# Nanobody substitutions against 3-hydroxyisobutyrate dehydrogenase

The starting design is a 112-residue nanobody (VHH) that sits against a helix and the adjoining loop of 3-hydroxyisobutyrate dehydrogenase from leotiomyceta, using its framework as well as its CDRs. All structures and binding changes here come from a computational model, and none is measured.

Target sequence: MGKRVLHCGVQGTGLSAKLANNYLLAINNIATAEAMNLGIRWGLEPKTLANIINVSTGRCWPSEVNNPVNGVVETAPAGRDYAGGFGISLMKKDLKLAIVAAEEAQAKLELGARAREVYEEAEQLESCKGRDFSVIYRFLGGKE

Starting nanobody: EVQLVESGGGLVQAGGSLRLSCVASGITFDLEHMAWYRQPPGNERDWVATIKGDETGYADSVKGRFTVSRDNAKNTLYLQMNSLEPEDTATYYCWDYFRSIWGQGTLVTVSS

Numbering is sequential along each chain and follows no antibody scheme.

In the nanobody's framework, Y37 hydrogen-bonds to target R114 and E121, W47 rests against E121 and Q124, and K63 hydrogen-bonds to Q124. In CDR2, T50 also hydrogen-bonds to target E121, K52 lies against L125 and F139, and E55 touches L125 and hydrogen-bonds to S127. H33 in CDR1 and Y97 in CDR3 both pack against target F139.

Each variant is built on and compared with the template, the best design up to that point.

## G53->D

With G53->D installed, the binder is predicted to bind less well, and the template stays. G53 in CDR2 has no lasting target contact, and the aspartate variant cannot be placed reliably. The loop may need glycine's backbone freedom, though the contacts cannot show this.

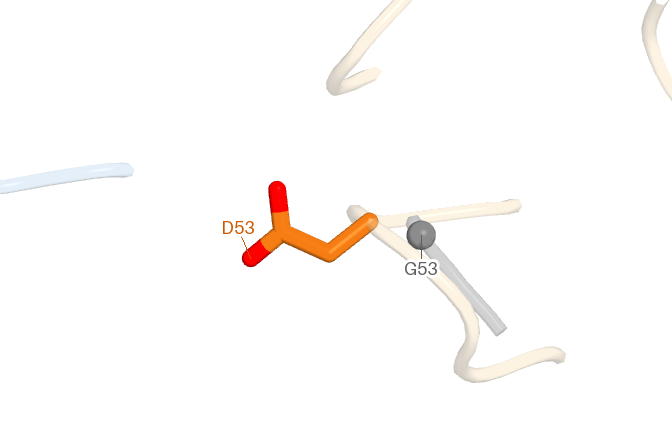
G53->D, with no target residue near enough to draw; close-ups show the old side chain in gray, the new in orange and target residues in blue. These views use one predicted model apiece and draw its polar contacts as dashes; the text counts only contacts that most of the models share.

## F29->Y

As for F29->Y, predicted binding improves, and this variant becomes the template. Neither side chain at this CDR1 position holds a steady contact with the target. Elsewhere, binder Y37 gains packing against target E117, and W47 against E120. The added hydroxyl may act indirectly, by adjusting how the framework sits on the helix.

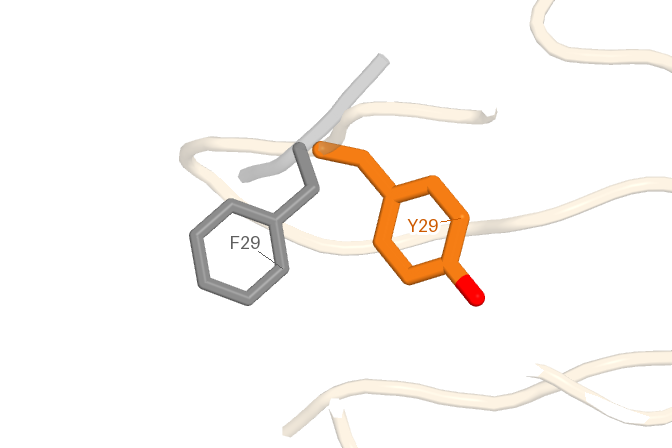
F29->Y, with no target residue close enough to draw.

## T50->H

Benchmarked against the template, T50->H ranks far lower for predicted binding and is dropped. The small threonine in CDR2 hydrogen-bonds to target E121, while the histidine variant has no dependable pose. Histidine can form hydrogen bonds too, but its ring probably fails to match threonine's size and reach.

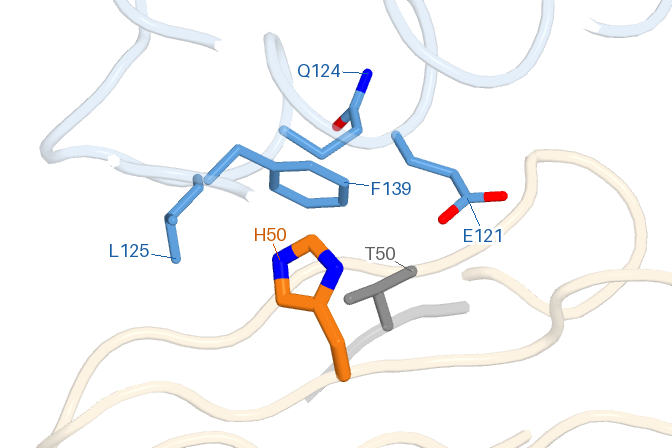
T50->H with target E121, Q124, L125 and F139.

## G57->L

A quick pass on G57->L suggests a large loss of predicted binding, so glycine stays. This CDR2 residue only grazes target Q124 and L125, and with leucine the model finds no convincing arrangement. A bulky side chain plausibly crowds the spot where the target helix gives way to its loop.

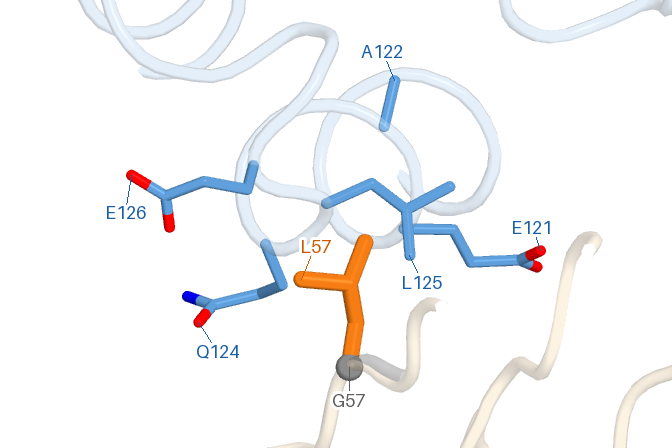
G57->L laid onto the earlier design's pose, with target E121, A122, Q124, L125 and E126.

## Y97->D

With Y97->D installed, the binder is expected to be far inferior, and the template is unchanged. In the template, this CDR3 tyrosine hydrogen-bonds to target E121 and packs against both E121 and F139. The aspartate variant has no reliable pose. It likely suffers from losing the ring's packing and from bringing a negative charge near E121.

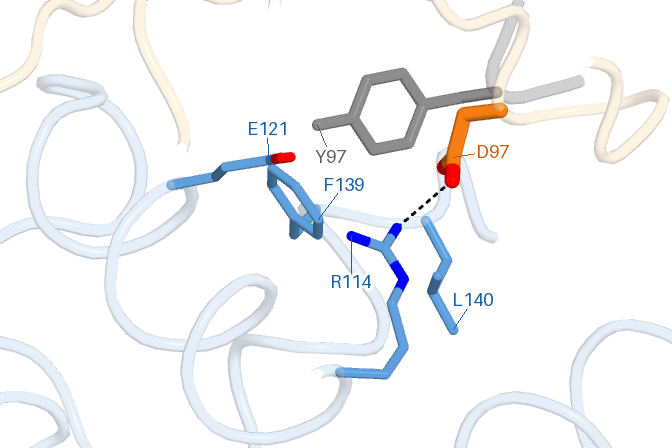
Y97->D with target R114, E121, F139 and L140.

## K52->I

For K52->I, modelled binding ends up much worse, and lysine is kept. K52 in CDR2 lies against target L125 and F139, a hydrophobic pair that suits the methylene groups of its chain. Isoleucine is more hydrophobic, yet leaves the pose uncertain. Its short, branched shape may be unable to follow the same path.

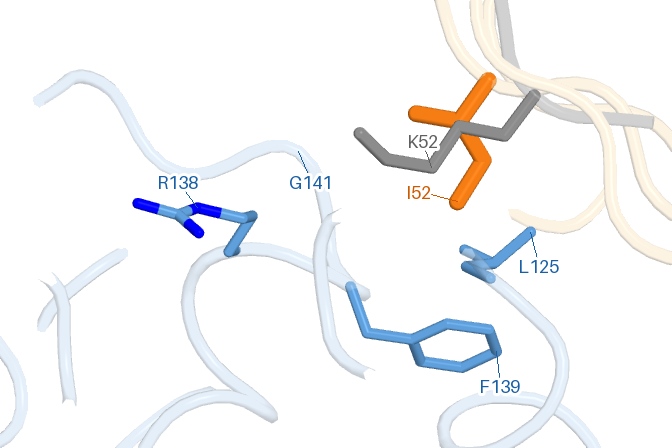
K52->I with target L125, R138, F139 and G141.

## F98->Y

Against the template, F98->Y ranks far lower for predicted binding and is set aside. F98 in CDR3 makes no persistent target contact, yet one added hydroxyl leaves the model unable to settle on a pose. The contacts do not explain this.

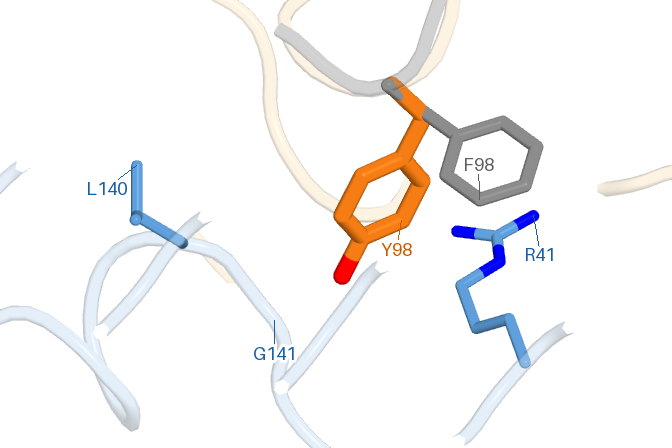
F98->Y with target R41, L140 and G141.

## K52->R

K52->R seems to hurt predicted binding badly, so lysine again stays. Arginine keeps the positive charge, but lysine's packing on target L125 and F139 gives way to an uncertain pose. Together with the isoleucine result, this suggests that the site needs a slim, unbranched chain, and that neither charge nor hydrophobicity is enough.

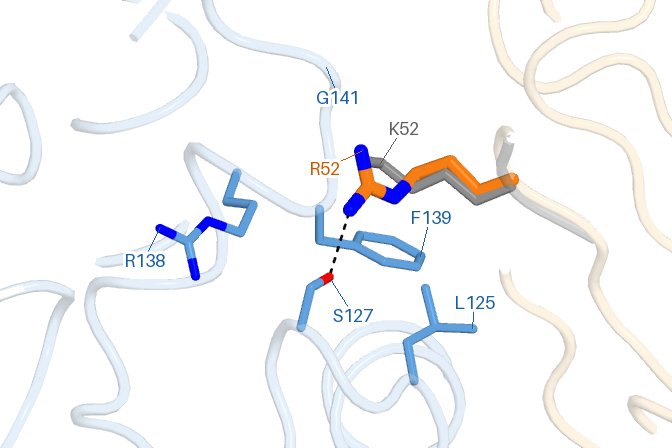
K52->R with target L125, S127, R138, F139 and G141.

## T56->M

With T56->M installed, the model predicts a superior binder, and the template becomes F29->Y/T56->M. Threonine and methionine at this CDR2 position both just brush target Q124 and L125. A flexible, nonpolar side chain is a reasonable neighbor for a leucine, but no new contact accounts for the gain.

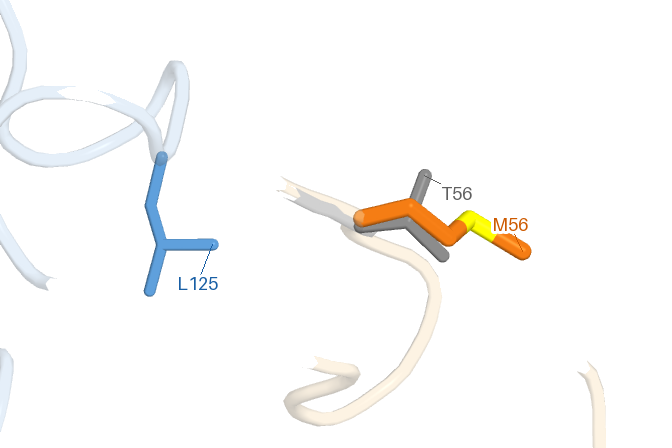
T56->M with target L125.

## F98->M

As for F98->M, predicted binding falls sharply, and the substitution is not kept. In this template F98 skims target L140, and methionine skims R41 and L140. The clearer change is in the framework, where Y37 stops packing against target E117 and E121, and W47 against E120. Position 98 may therefore influence how the whole nanobody is seated.

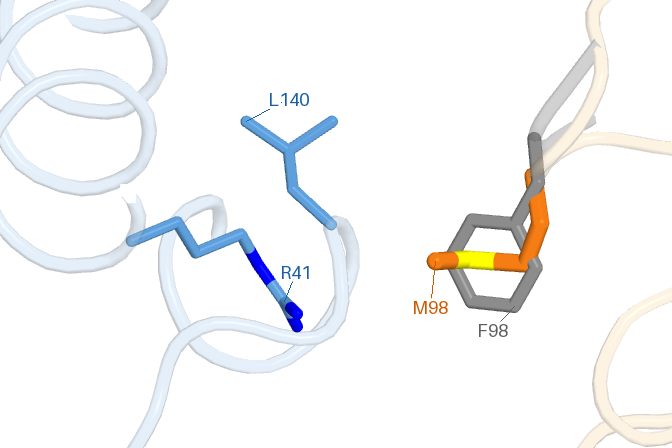
F98->M with target R41 and L140.

## T50->M

Compared with the template, T50->M ranks far lower for predicted binding, so threonine remains. Methionine packs against target L125 and F139 but gives up the hydrogen bond to E121. Binder Y37 also loses its packing on E117 and E121, and W47 on E120. As with histidine, a larger residue seems to disturb a site that suits a small hydroxyl, and the new hydrophobic contacts do not compensate.

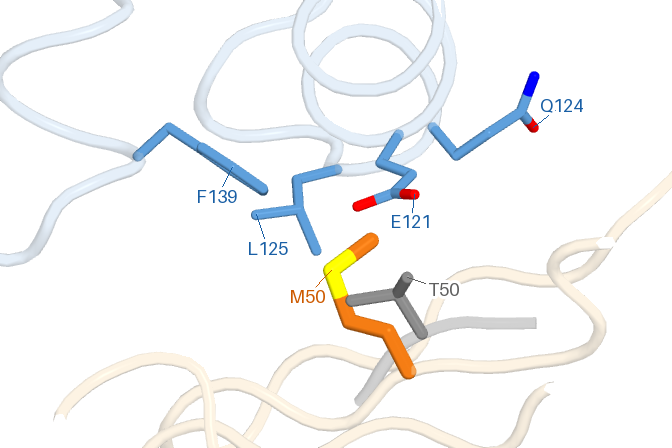
T50->M with target E121, Q124, L125 and F139.

## Y97->R

Y97->R appears to help predicted binding greatly, and it joins F29->Y/T56->M in the template. Tyrosine at this stage packs against target F139 and L140. Arginine keeps the F139 contact and adds a salt bridge to E121, so its long chain and charged tip each have a suitable partner. It also comes close to the positively charged target R114, a cost that the salt bridge apparently outweighs.

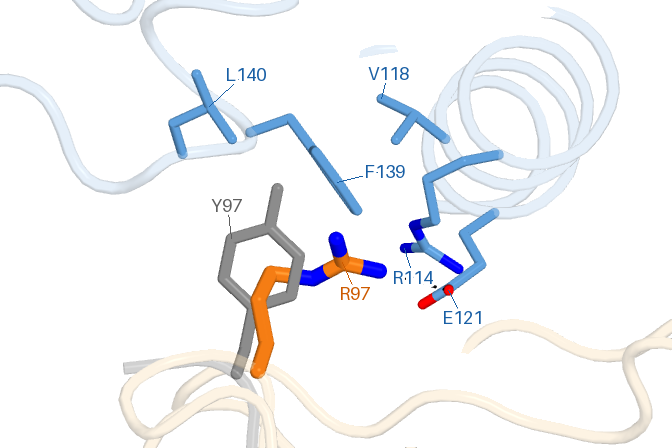
Y97->R with target R114, V118, E121, F139 and L140.

## F98->L

With F98->L installed, the binder is predicted to be about equivalent, and the template keeps phenylalanine. Neither residue touches the target steadily. Leucine may fill phenylalanine's role better than tyrosine or methionine does. However, only leucine is tested alongside R97, so the tolerance could instead come from that template.

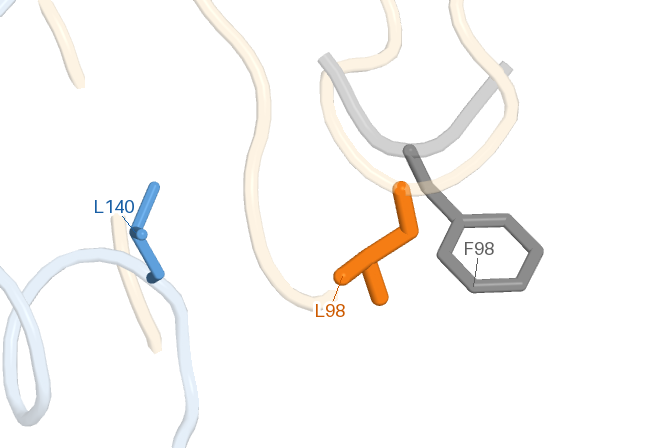
F98->L with target L140.

## D54->K

For D54->K, modelled binding ends up about where it was, and the substitution is not carried forward. Neither aspartate nor lysine at this CDR2 position has a stable target contact, which probably explains why reversing the charge matters so little.

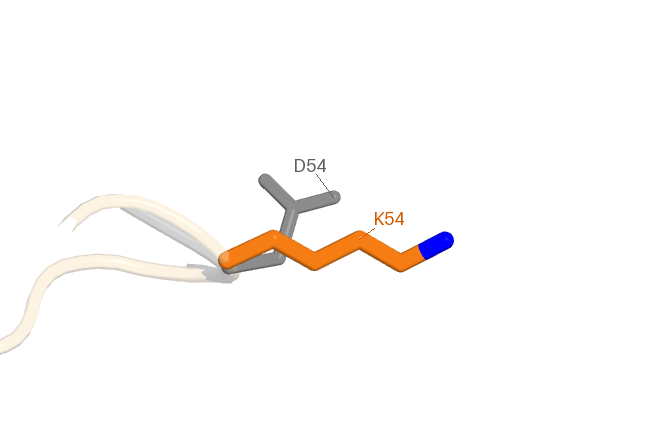
D54->K, with no target residue close enough to draw.

## R97->E

Benchmarked against the template, R97->E ranks far lower for predicted binding, and arginine stays. R97 forms a salt bridge with target E121 and packs against F139, whereas the glutamate variant has no trustworthy pose. An acid might seem a good partner for nearby target R114, but both acids tried here fare poorly. This suggests that E121 sets the charge preference.

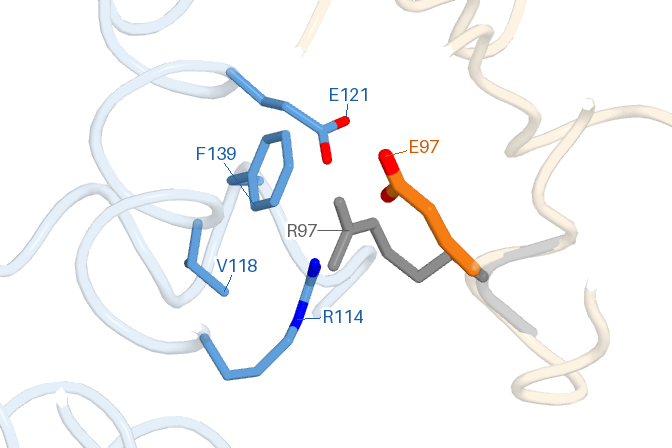
R97->E laid onto the earlier design's pose, with target R114, V118, E121 and F139.

## F29->Y/T56->M/Y97->R

The best design overall carries these three substitutions. It ranks far above the start for predicted binding, and its interface is modelled with confidence.

Final nanobody: EVQLVESGGGLVQAGGSLRLSCVASGITYDLEHMAWYRQPPGNERDWVATIKGDEMGYADSVKGRFTVSRDNAKNTLYLQMNSLEPEDTATYYCWDRFRSIWGQGTLVTVSS

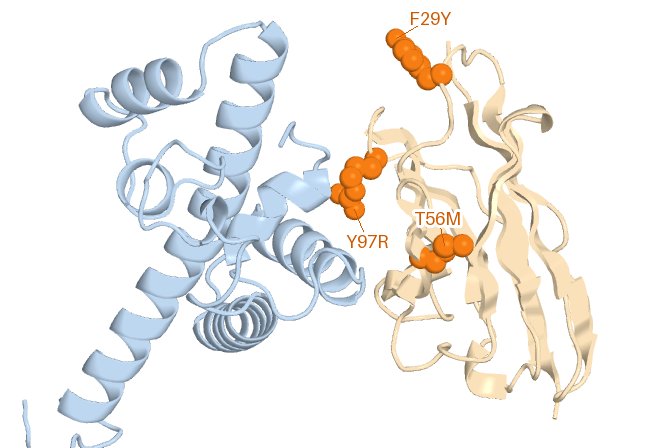
The final complex, with the target in pale blue, the binder in pale orange and the side chains that differ from the start as orange spheres.

## What the predictions favor against this target

The predictions favor a binder organized around target E121 and the hydrophobic pair L125 and F139. E121 takes hydrogen bonds from binder Y37 and T50 and a salt bridge from R97, while H33, K52 and R97 cover F139. Position 97 does best with a long, positive side chain, position 50 with a small hydroxyl, and position 52 with lysine's slender chain.

Around this center, the aromatic Y37 and W47 pack along the target helix. Binder R45 pairs with target E117, K63 hydrogen-bonds to Q124, and E55 hydrogen-bonds to the loop at E126 and S127. These positions are not varied, so their preferences are untested. Y29 and M56 are favored despite little or no direct contact.

The predictions argue against acids at 97, larger residues at 50, isoleucine or arginine at 52, aspartate at 53 and leucine at 57. Position 98 is best left as phenylalanine, or leucine alongside R97, since tyrosine and methionine are both costly in the model even though the position hardly meets the target.